The target is a Cro/C1-type HTH DNA-binding domain protein.

Target sequence: MYHVDVNKLNGKIAERNTTKEALADAIGINRSTFYRRLKTSTLTIRDIHGICKELSLTANEAVEIFLAA

Starting nanobody binder, numbered sequentially along its chain: EVQLAESGGGLVEPGGSLRLSCAASGRIFSGAAFGWGRQAPGKQRELVATIGVGGGTNYVDSVKGRFTISRDNAKNTVYLQMNSLKPEDTAVYYCNAFRIDADLNPYESWGQGTQVTVSS

A model of the two together, with the target as the first chain:
Amino acid sequence: MYHVDVNKLNGKIAERNTTKEALADAIGINRSTFYRRLKTSTLTIRDIHGICKELSLTANEAVEIFLAA
Amino acid sequence: EVQLAESGGGLVEPGGSLRLSCAASGRIFSGAAFGWGRQAPGKQRELVATIGVGGGTNYVDSVKGRFTISRDNAKNTVYLQMNSLKPEDTAVYYCNAFRIDADLNPYESWGQGTQVTVSS
């Protein structure tokens, strides 16, 4: 229900010259599990923390992607 | 950490209305997203309404048009206005907060819940 803004997330992934696959690998999630959690809005708190750190998000960016609704 | 205290539950007839309140205490209300979840007997808890940091709202289909979530940052309070209540809305309703701090640590908190009973 707290939906990820996938467009903003994809933008940051591209900005950091990486991919969803590489991001999943870097945060230690199976790639298919990562895609499913994005599709079903079931990212865990640990998933979100890993994404924020791997993409070097600012706090404002993290809020816009994960909390803005 | 955000501490959450729900109030406003009770017994109401079908078609009636209730307004739930969630008093949030802690350091950062304006930087958190909030929601209302509910848990009926024998069922999993489900978020039914959310309100983001910027005030954008989302609802599950079963409550859309009947329930309205709002927030008052000056009072550190989140509300759920529930109209046209049905027996299937009977549940314990929980306030939820989700925030990300300056070090990018996410936090989720749930309140203790308030009972809403819609008797036919």
């Amino acid at each position: 229900m707290y939906h990820v803004d996938v467009n903003k997330l994809n933008g940051k992934i591209a900005e950091r010259n990486t991919t969803k696959e590489a991001l999943a690998d870097a945060i230690g999630i199976n790639r298919s599990t990562f895609y499913r959690r994005l599709k079903t809005s079931t990212l865990t708190i640990r998933d979100i923390h890993g994404i924020c750190k791997e993409l070097s998000l600012t706090a404002n960016e993290a809020v816009e992607i994960f909390l803005a609704a | 950490e955000v501490q959450l205290a729900e109030s406003g539950g009770g017994l109401v007839e079908p078609g009636g209305s209730l307004r739930l309140s969630c008093a949030a205490s802690g350091r950062i209300f304006s930087g958190a997203a909030f929601g209302w979840g509910r848990q009926a007997p024998g069922k999993q808890r489900e978020l039914v309404a959310t309100i983001g940091v910027g005030g954008g709202t989302n609802y599950v289909d079963s409550v859309k048009g009947r329930f309205t979530i709002s927030r008052d940052n000056a009072k550190n309070t989140v509300y759920l206005q529930m109209n046209s209540l049905k027996p299937e809305d009977t549940a314990v309703y929980y306030c939820n907060a989700f925030r990300i701090d300056a070090d990018l640590n996410p936090y989720e908190s749930w309140g203790q819940g308030t009972q809403v009973t819609v008797s036919s």

All structures and binding outcomes here are computed estimates that await testing by experiment.

## Design 1

What does threonine in place of the binder's Glu108, in the CDR3 loop, do?

Prediction: The edit is tolerated, with about the same predicted affinity. Glutamate only grazes target Ile45, whereas threonine packs against it. The closer contact brings no clear benefit, so the starting sequence remains the working design.

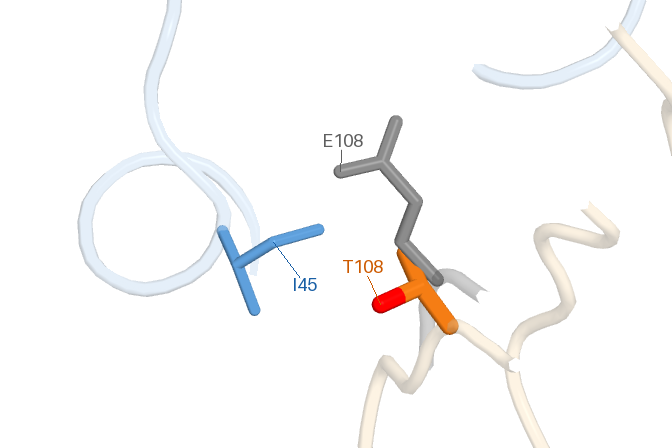
Threonine in place of Glu108 beside target Ile45, with the old side chain gray, the new one orange and the target blue. Dashes in these pictures mark polar contacts in a single prediction; a bond that most other predictions lack is treated as absent in the text.

## Design 2

How does the binder fare with isoleucine in place of Gly56 in CDR2 and leucine in place of Ile100 in CDR3?

Prediction: It comes out behind, and neither edit is kept. Gly56 lightly touches target Ala69, while Ile100 rests on a hydrophobic patch of target Ala62, Phe66 and Leu67. The variant has no reliable pose, so either added bulk or altered branching could be responsible.

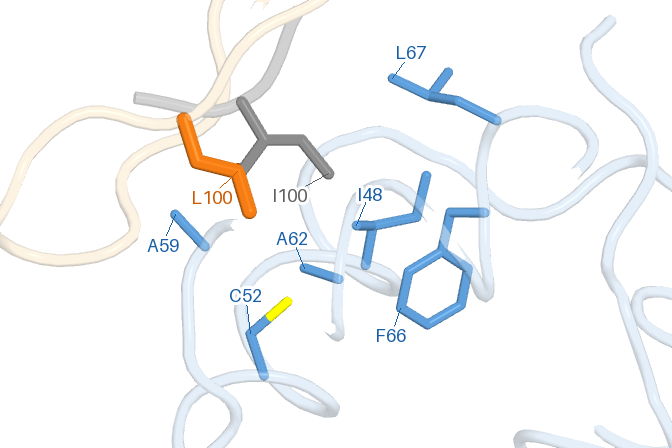
Leucine in place of Ile100, with target Ala62, Phe66 and Leu67.

## Design 3

What follows from valine in place of Asn96 and isoleucine in place of Pro106, both in CDR3?

Prediction: Predicted affinity holds about level, and the working design stays. Valine gives up asparagine's hydrogen bond and packing with target Tyr2. Isoleucine keeps proline's contact with target Ile45 but trades His49 for Ile48. With other contacts also shifting, gains and losses may cancel.

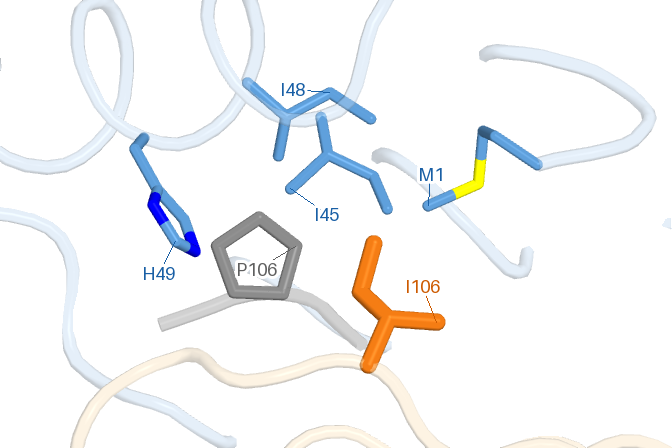
Isoleucine in place of Pro106, with target Ile45, Ile48 and His49.

## Design 4

What about leucine in place of Gly52 in CDR2, with valine in place of Ala102 in CDR3?

Prediction: The pair is predicted to destabilize the complex and is dropped. Gly52 brushes target Leu67 and Ala69, and Ala102 brushes target Ala59. Larger hydrophobic side chains can fill gaps, but no dependable pose shows these doing so.

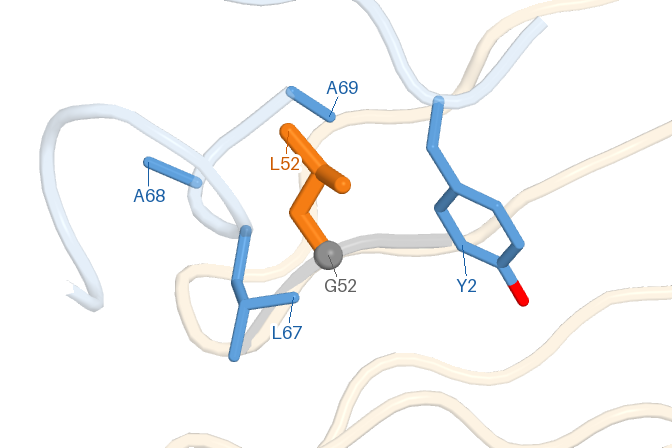
Leucine in place of Gly52, overlaid on the working design's pose near target Leu67 and Ala69.

## Design 5

How does leucine in place of Gly52 behave alongside leucine in place of Arg99 in CDR3?

Prediction: Predicted affinity decreases, leaving the working design unchanged. Arg99 has only a glancing contact with target Leu67, and the new contacts are uncertain. Leu52 is a suspect because it appears in both this design and the previous one, but it is never tested alone.

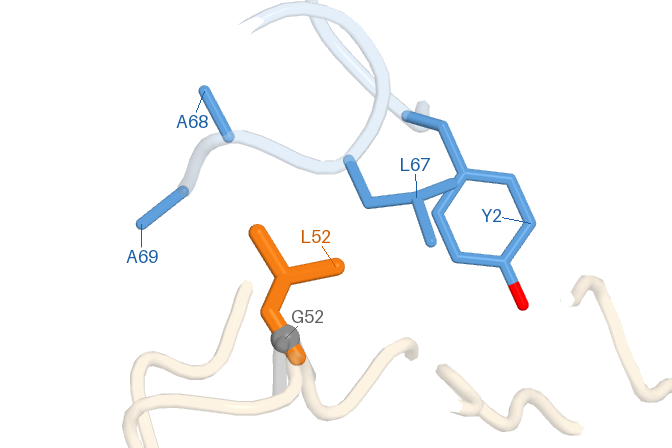
Leucine in place of Gly52, with target Tyr2, Leu67, Ala68 and Ala69.

## Design 6

What happens when CDR3 takes aspartate in place of Leu104 and tyrosine in place of Asn105?

Prediction: The edits are predicted to be damaging and are set aside. Leu104 packs against target Cys52, Lys53, Leu57 and Ala59, and Asn105 hydrogen-bonds to target His49. The variant cannot be placed reliably, but a short, charged side chain may suit leucine's site poorly, and tyrosine may disrupt the bond.

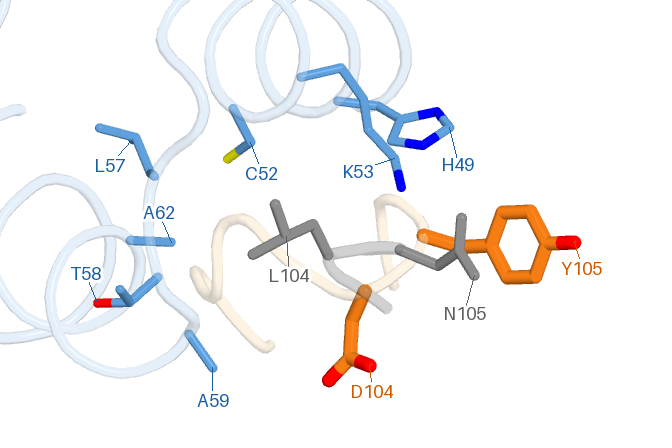
Aspartate in place of Leu104 and tyrosine in place of Asn105, overlaid on the working design's pose near target His49, Cys52 and Lys53.

## Design 7

Where do tyrosine in place of Phe98 and glutamate in place of Asn105, both in CDR3, leave the binder?

Prediction: It comes out behind, so both edits are discarded. Phe98 sits among target Tyr2, Ile45, Ile48 and Leu67, where an added hydroxyl could be costly to bury. Glutamate might also disturb the bond to target His49. No trustworthy pose distinguishes these possibilities.

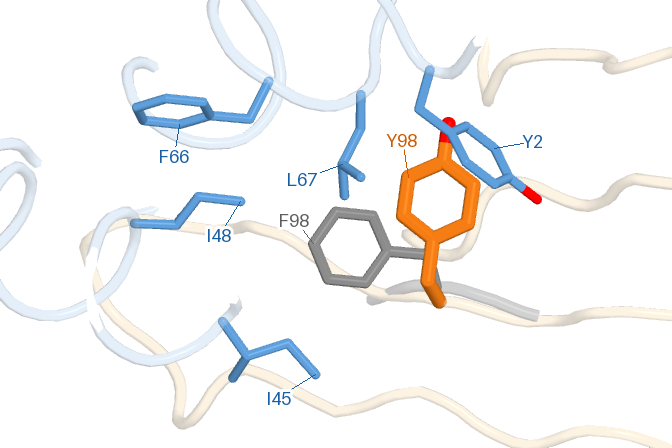
Tyrosine in place of Phe98, overlaid on the working design's pose among target Tyr2, Ile45, Ile48 and Leu67.

## Design 8

What is the effect of glutamine in place of Gly35 in CDR1 and tyrosine in place of Gly52?

Prediction: The pair is predicted to be tolerated, with no clear gain, and is not adopted. Tyr52 packs against target His3, Leu67 and Ala69, so a large residue can fit here. Gln35 loses glycine's backbone hydrogen bond to target Tyr2 and only skims Met1, perhaps offsetting the new packing.

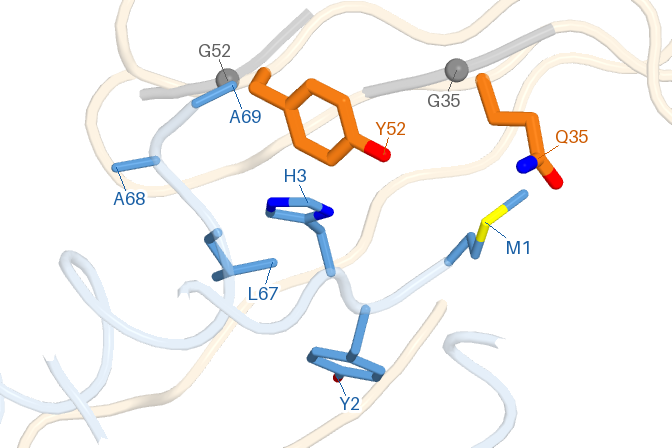
Tyrosine in place of Gly52 and glutamine in place of Gly35, with target Met1, Tyr2, His3 and Leu67.

## Design 9

How does the complex respond to tyrosine in place of Asn58 and isoleucine in place of Tyr59 in CDR2?

Prediction: Predicted affinity increases greatly, and this becomes the working design. Asn58 lies against target Met1, whereas Tyr58 packs against His3, plausibly a good partner for an aromatic ring. Ile59 loses the old tyrosine's faint contact with target Met1.

Elsewhere, binder Arg45 meets target Met1, binder Thr50 hydrogen-bonds to the backbone of target Ala69, and binder Glu108 packs against target Ile45, while some earlier contacts with target Met1 and Tyr2 disappear. Neither edit can take the credit alone.

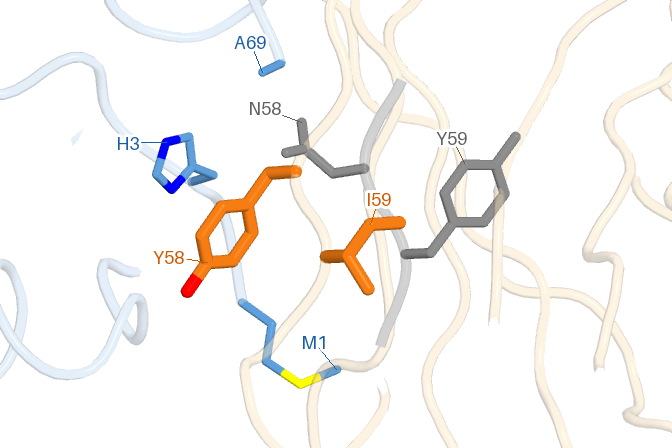
Tyrosine in place of Asn58 and isoleucine in place of Tyr59, with target Met1, His3 and Ala69.

## Design 10

What comes of methionine in place of Thr50 in CDR2 and isoleucine in place of Leu104?

Prediction: They are predicted to destabilize the complex severely and are dropped. Methionine lacks the hydroxyl that can bond to target Ala69, and isoleucine may fit target Cys52 and Ala59 less well than leucine does. Without a reliable pose, both explanations are tentative.

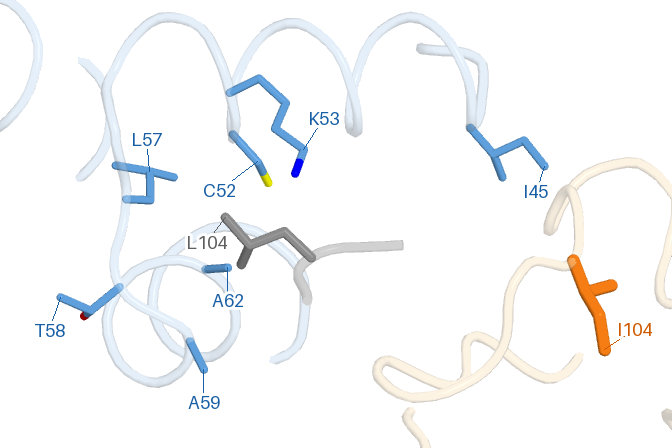
Isoleucine in place of Leu104, overlaid on the working design's pose near target Cys52 and Ala59.

## Design 11

What does phenylalanine in place of Gly56 do by itself?

Prediction: Predicted affinity decreases sharply, so glycine stays. Both residues merely graze target Ala68 and Ala69, so the contacts do not explain the loss. The loop may need glycine's small size or backbone freedom, which would also fit the isoleucine in design 2.

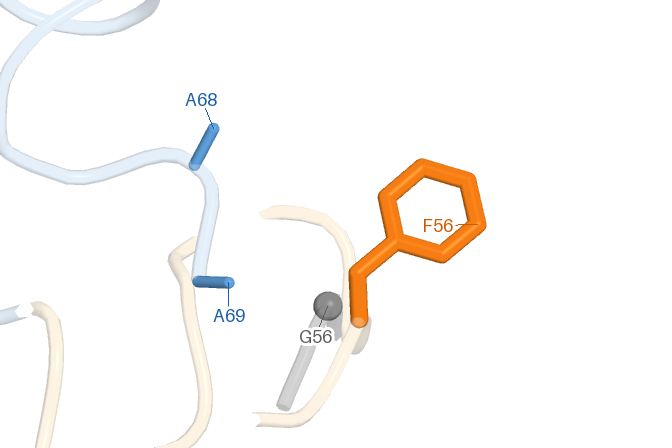
Phenylalanine in place of Gly56, beside target Ala68 and Ala69.

## Design 12

How do threonine in place of Ile28 and threonine in place of Gly35, both in CDR1, compare?

Prediction: Together they are predicted to be advantageous, and both enter the working design. Neither position holds a steady target contact before or after. Binder Asn96 gains packing with target Tyr2, while other contacts lapse, including the bond from binder Thr50 to target Ala69. The contacts give no clear explanation, and the effect may be indirect.

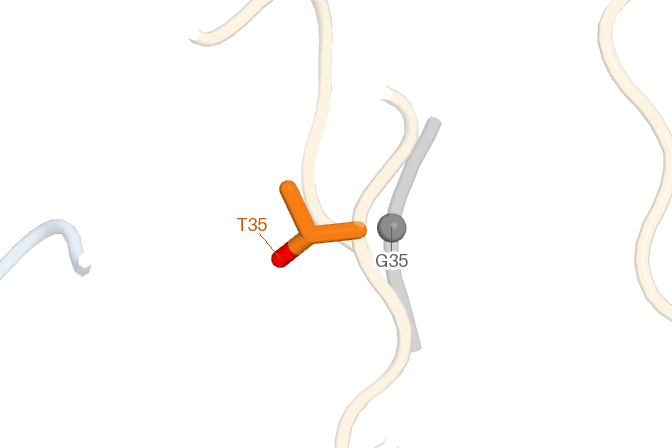
Threonine in place of Gly35, with no target residue near enough to draw.

## Design 13

What if tyrosine in place of Phe98 is combined with leucine in place of Ile100?

Prediction: The design comes out far behind and is not kept. Both original residues pack against hydrophobic target surface, sharing Leu67, and the replacements have no dependable pose. Each edit also appears in an earlier loss, suggesting sensitivity to polarity or shape here, though neither is isolated.

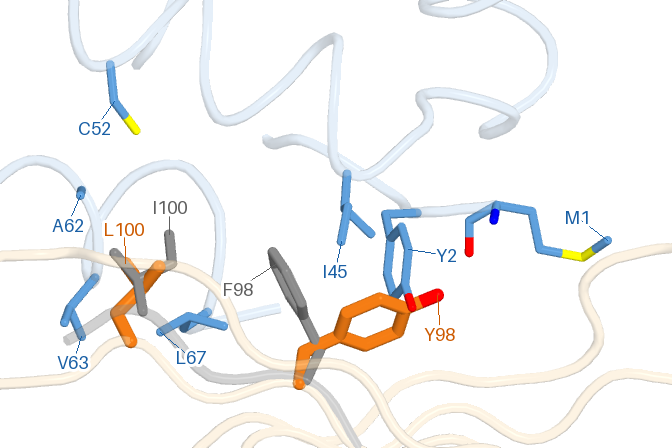
Tyrosine in place of Phe98 and leucine in place of Ile100, overlaid on the working design's pose near target Tyr2, Ala62 and Leu67.

## Design 14

Does lysine in place of Arg99 change anything?

Prediction: Predicted affinity decreases, and arginine is retained. Both are positively charged and scarcely reach target Leu67, so the contacts leave the difference unexplained.

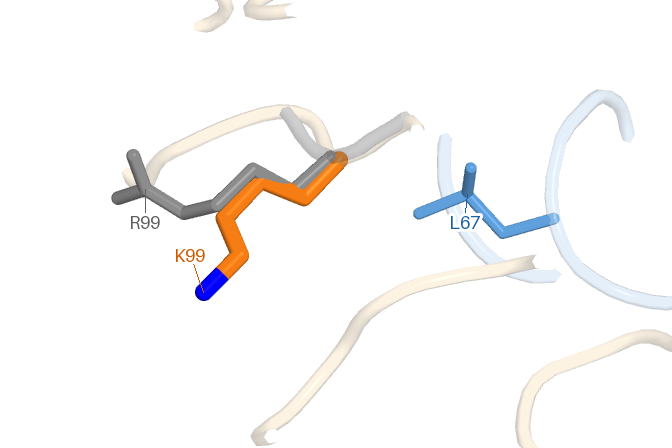
Lysine in place of Arg99, beside target Leu67.

## Design 15

What results from leucine in place of Tyr58 and aspartate in place of Glu108?

Prediction: The pair is predicted to be highly damaging and is discarded. Leu58 still meets target His3, and Asp108 keeps glutamate's hydrogen bond to target Tyr2 and its packing with Tyr2 and Ile45. Binder Asp103, however, loses its backbone hydrogen bond to target Lys53. That loss, the missing ring or the shorter acidic side chain could each contribute.

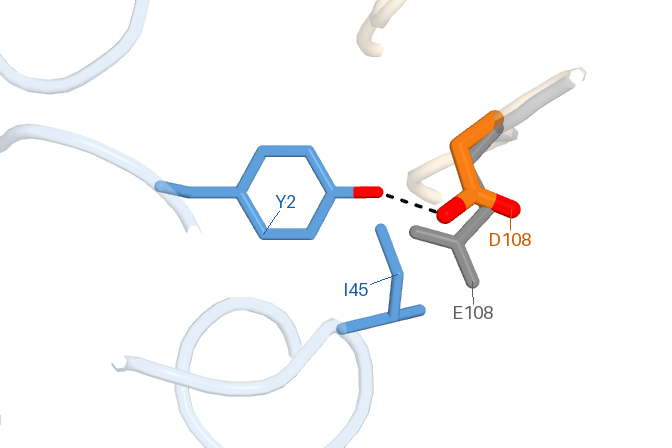
Aspartate in place of Glu108, with target Tyr2 and Ile45.

## Design 16

How does the binder do with isoleucine in place of Gly31 in CDR1 and tryptophan in place of Gly52?

Prediction: It falls far behind, and both glycines stay. Gly31 skims target Leu67, and Gly52 skims target Leu67 through Ala69, but the new contacts are uncertain. Since tyrosine is accommodated at position 52 in design 8, bulk there is an incomplete explanation.

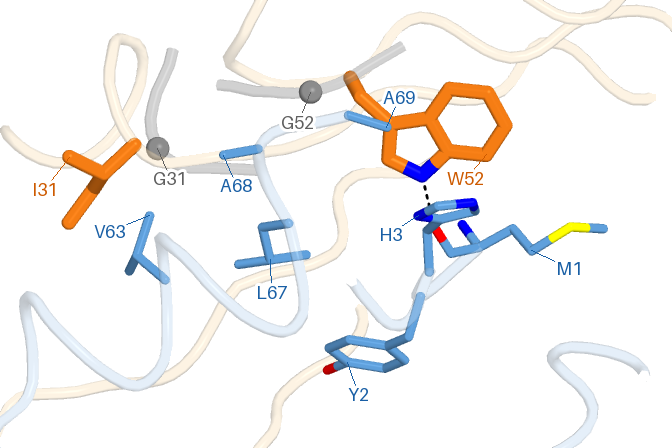
Tryptophan in place of Gly52 and isoleucine in place of Gly31, with target Leu67, Ala68 and Ala69.

## Design 17

What about phenylalanine in place of Thr50 with methionine in place of Glu108?

Prediction: Predicted affinity decreases steeply, and the working design stands. Thr50 now only brushes target Ala69, while Glu108 hydrogen-bonds to target Tyr2 and packs against Tyr2 and Ile45. Methionine would probably sacrifice that bond, and phenylalanine may crowd its neighbors, though no reliable pose confirms either.

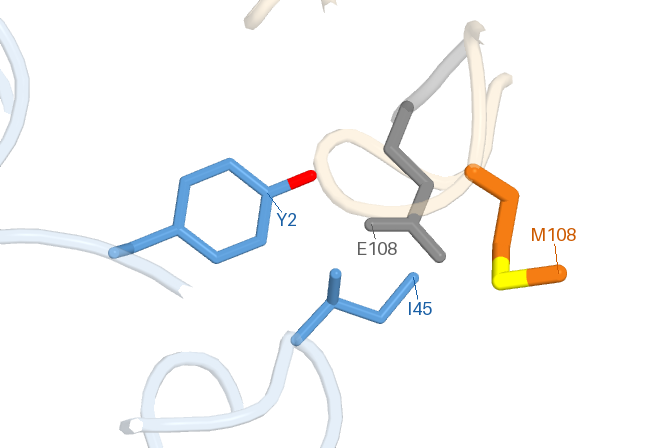
Methionine in place of Glu108, overlaid on the working design's pose near target Tyr2 and Ile45.

## Design 18

What does leucine in place of Phe98 do?

Prediction: It is predicted to stabilize the complex and is carried forward. Leucine keeps contact with target Tyr2 and Leu67 but gives up Ile45 and Ile48. Meanwhile, binder Val53 regains packing with target Leu67, and binder Asn105 regains its hydrogen bond to target His49. A smaller side chain that is still nonpolar may let the surrounding loops settle more favorably.

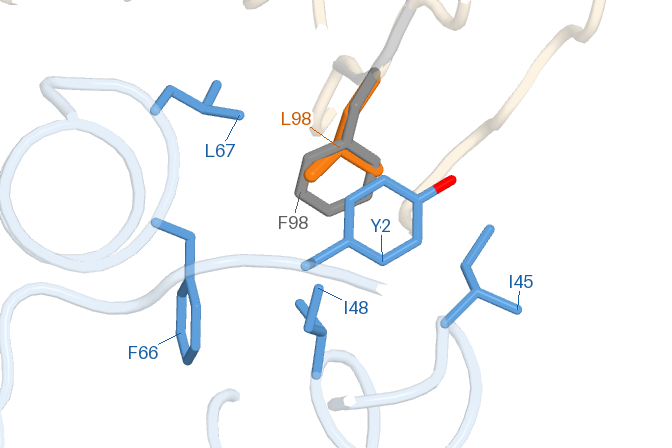
Leucine in place of Phe98, among target Tyr2, Ile45, Ile48 and Leu67.

## What the predictions favor

The best design overall is design 18, which comes out far ahead of the start in the prediction and has a confidently modelled interface. Its new residues are Thr28, Thr35, Tyr58, Ile59 and Leu98.

Final sequence: EVQLAESGGGLVEPGGSLRLSCAASGRTFSGAAFTWGRQAPGKQRELVATIGVGGGTYIVDSVKGRFTISRDNAKNTVYLQMNSLKPEDTAVYYCNALRIDADLNPYESWGQGTQVTVSS

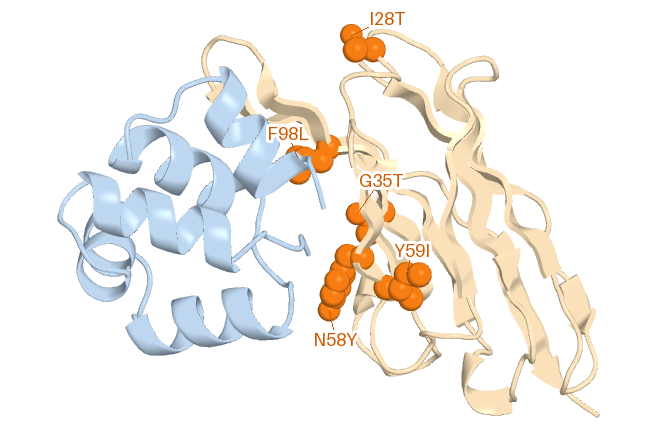
The final complex, with the target pale blue, the binder pale orange and side chains that differ from the start as orange spheres.

The predictions favor a nonpolar CDR3 surface of the appropriate shape. Binder Leu98 covers target Tyr2 and Leu67, Ile100 covers target Ala62, Phe66 and Leu67, Leu104 meets target Cys52, and Pro106 meets target Ile45 and His49. From the other loops, the small residues Ala33 and Val53 add packing around target Leu67.

Polar binder residues complement this surface: Asn96 and Glu108 hydrogen-bond to target Tyr2, Asn105 to target His49, and the Asp103 backbone to target Lys53. The predictions also favor aromatic Tyr58 against target His3, introduced together with Ile59, and the paired CDR1 threonines. Framework Arg45 and Trp110 pack against target Met1.

They favor keeping the binder's Gly56 and Arg99, even though both hardly touch the target. With less certainty, because the edits come in pairs, they argue against large residues at binder position 50, leucine or tryptophan at 52, tyrosine at 98, and replacing Ile100, Leu104 or Asn105.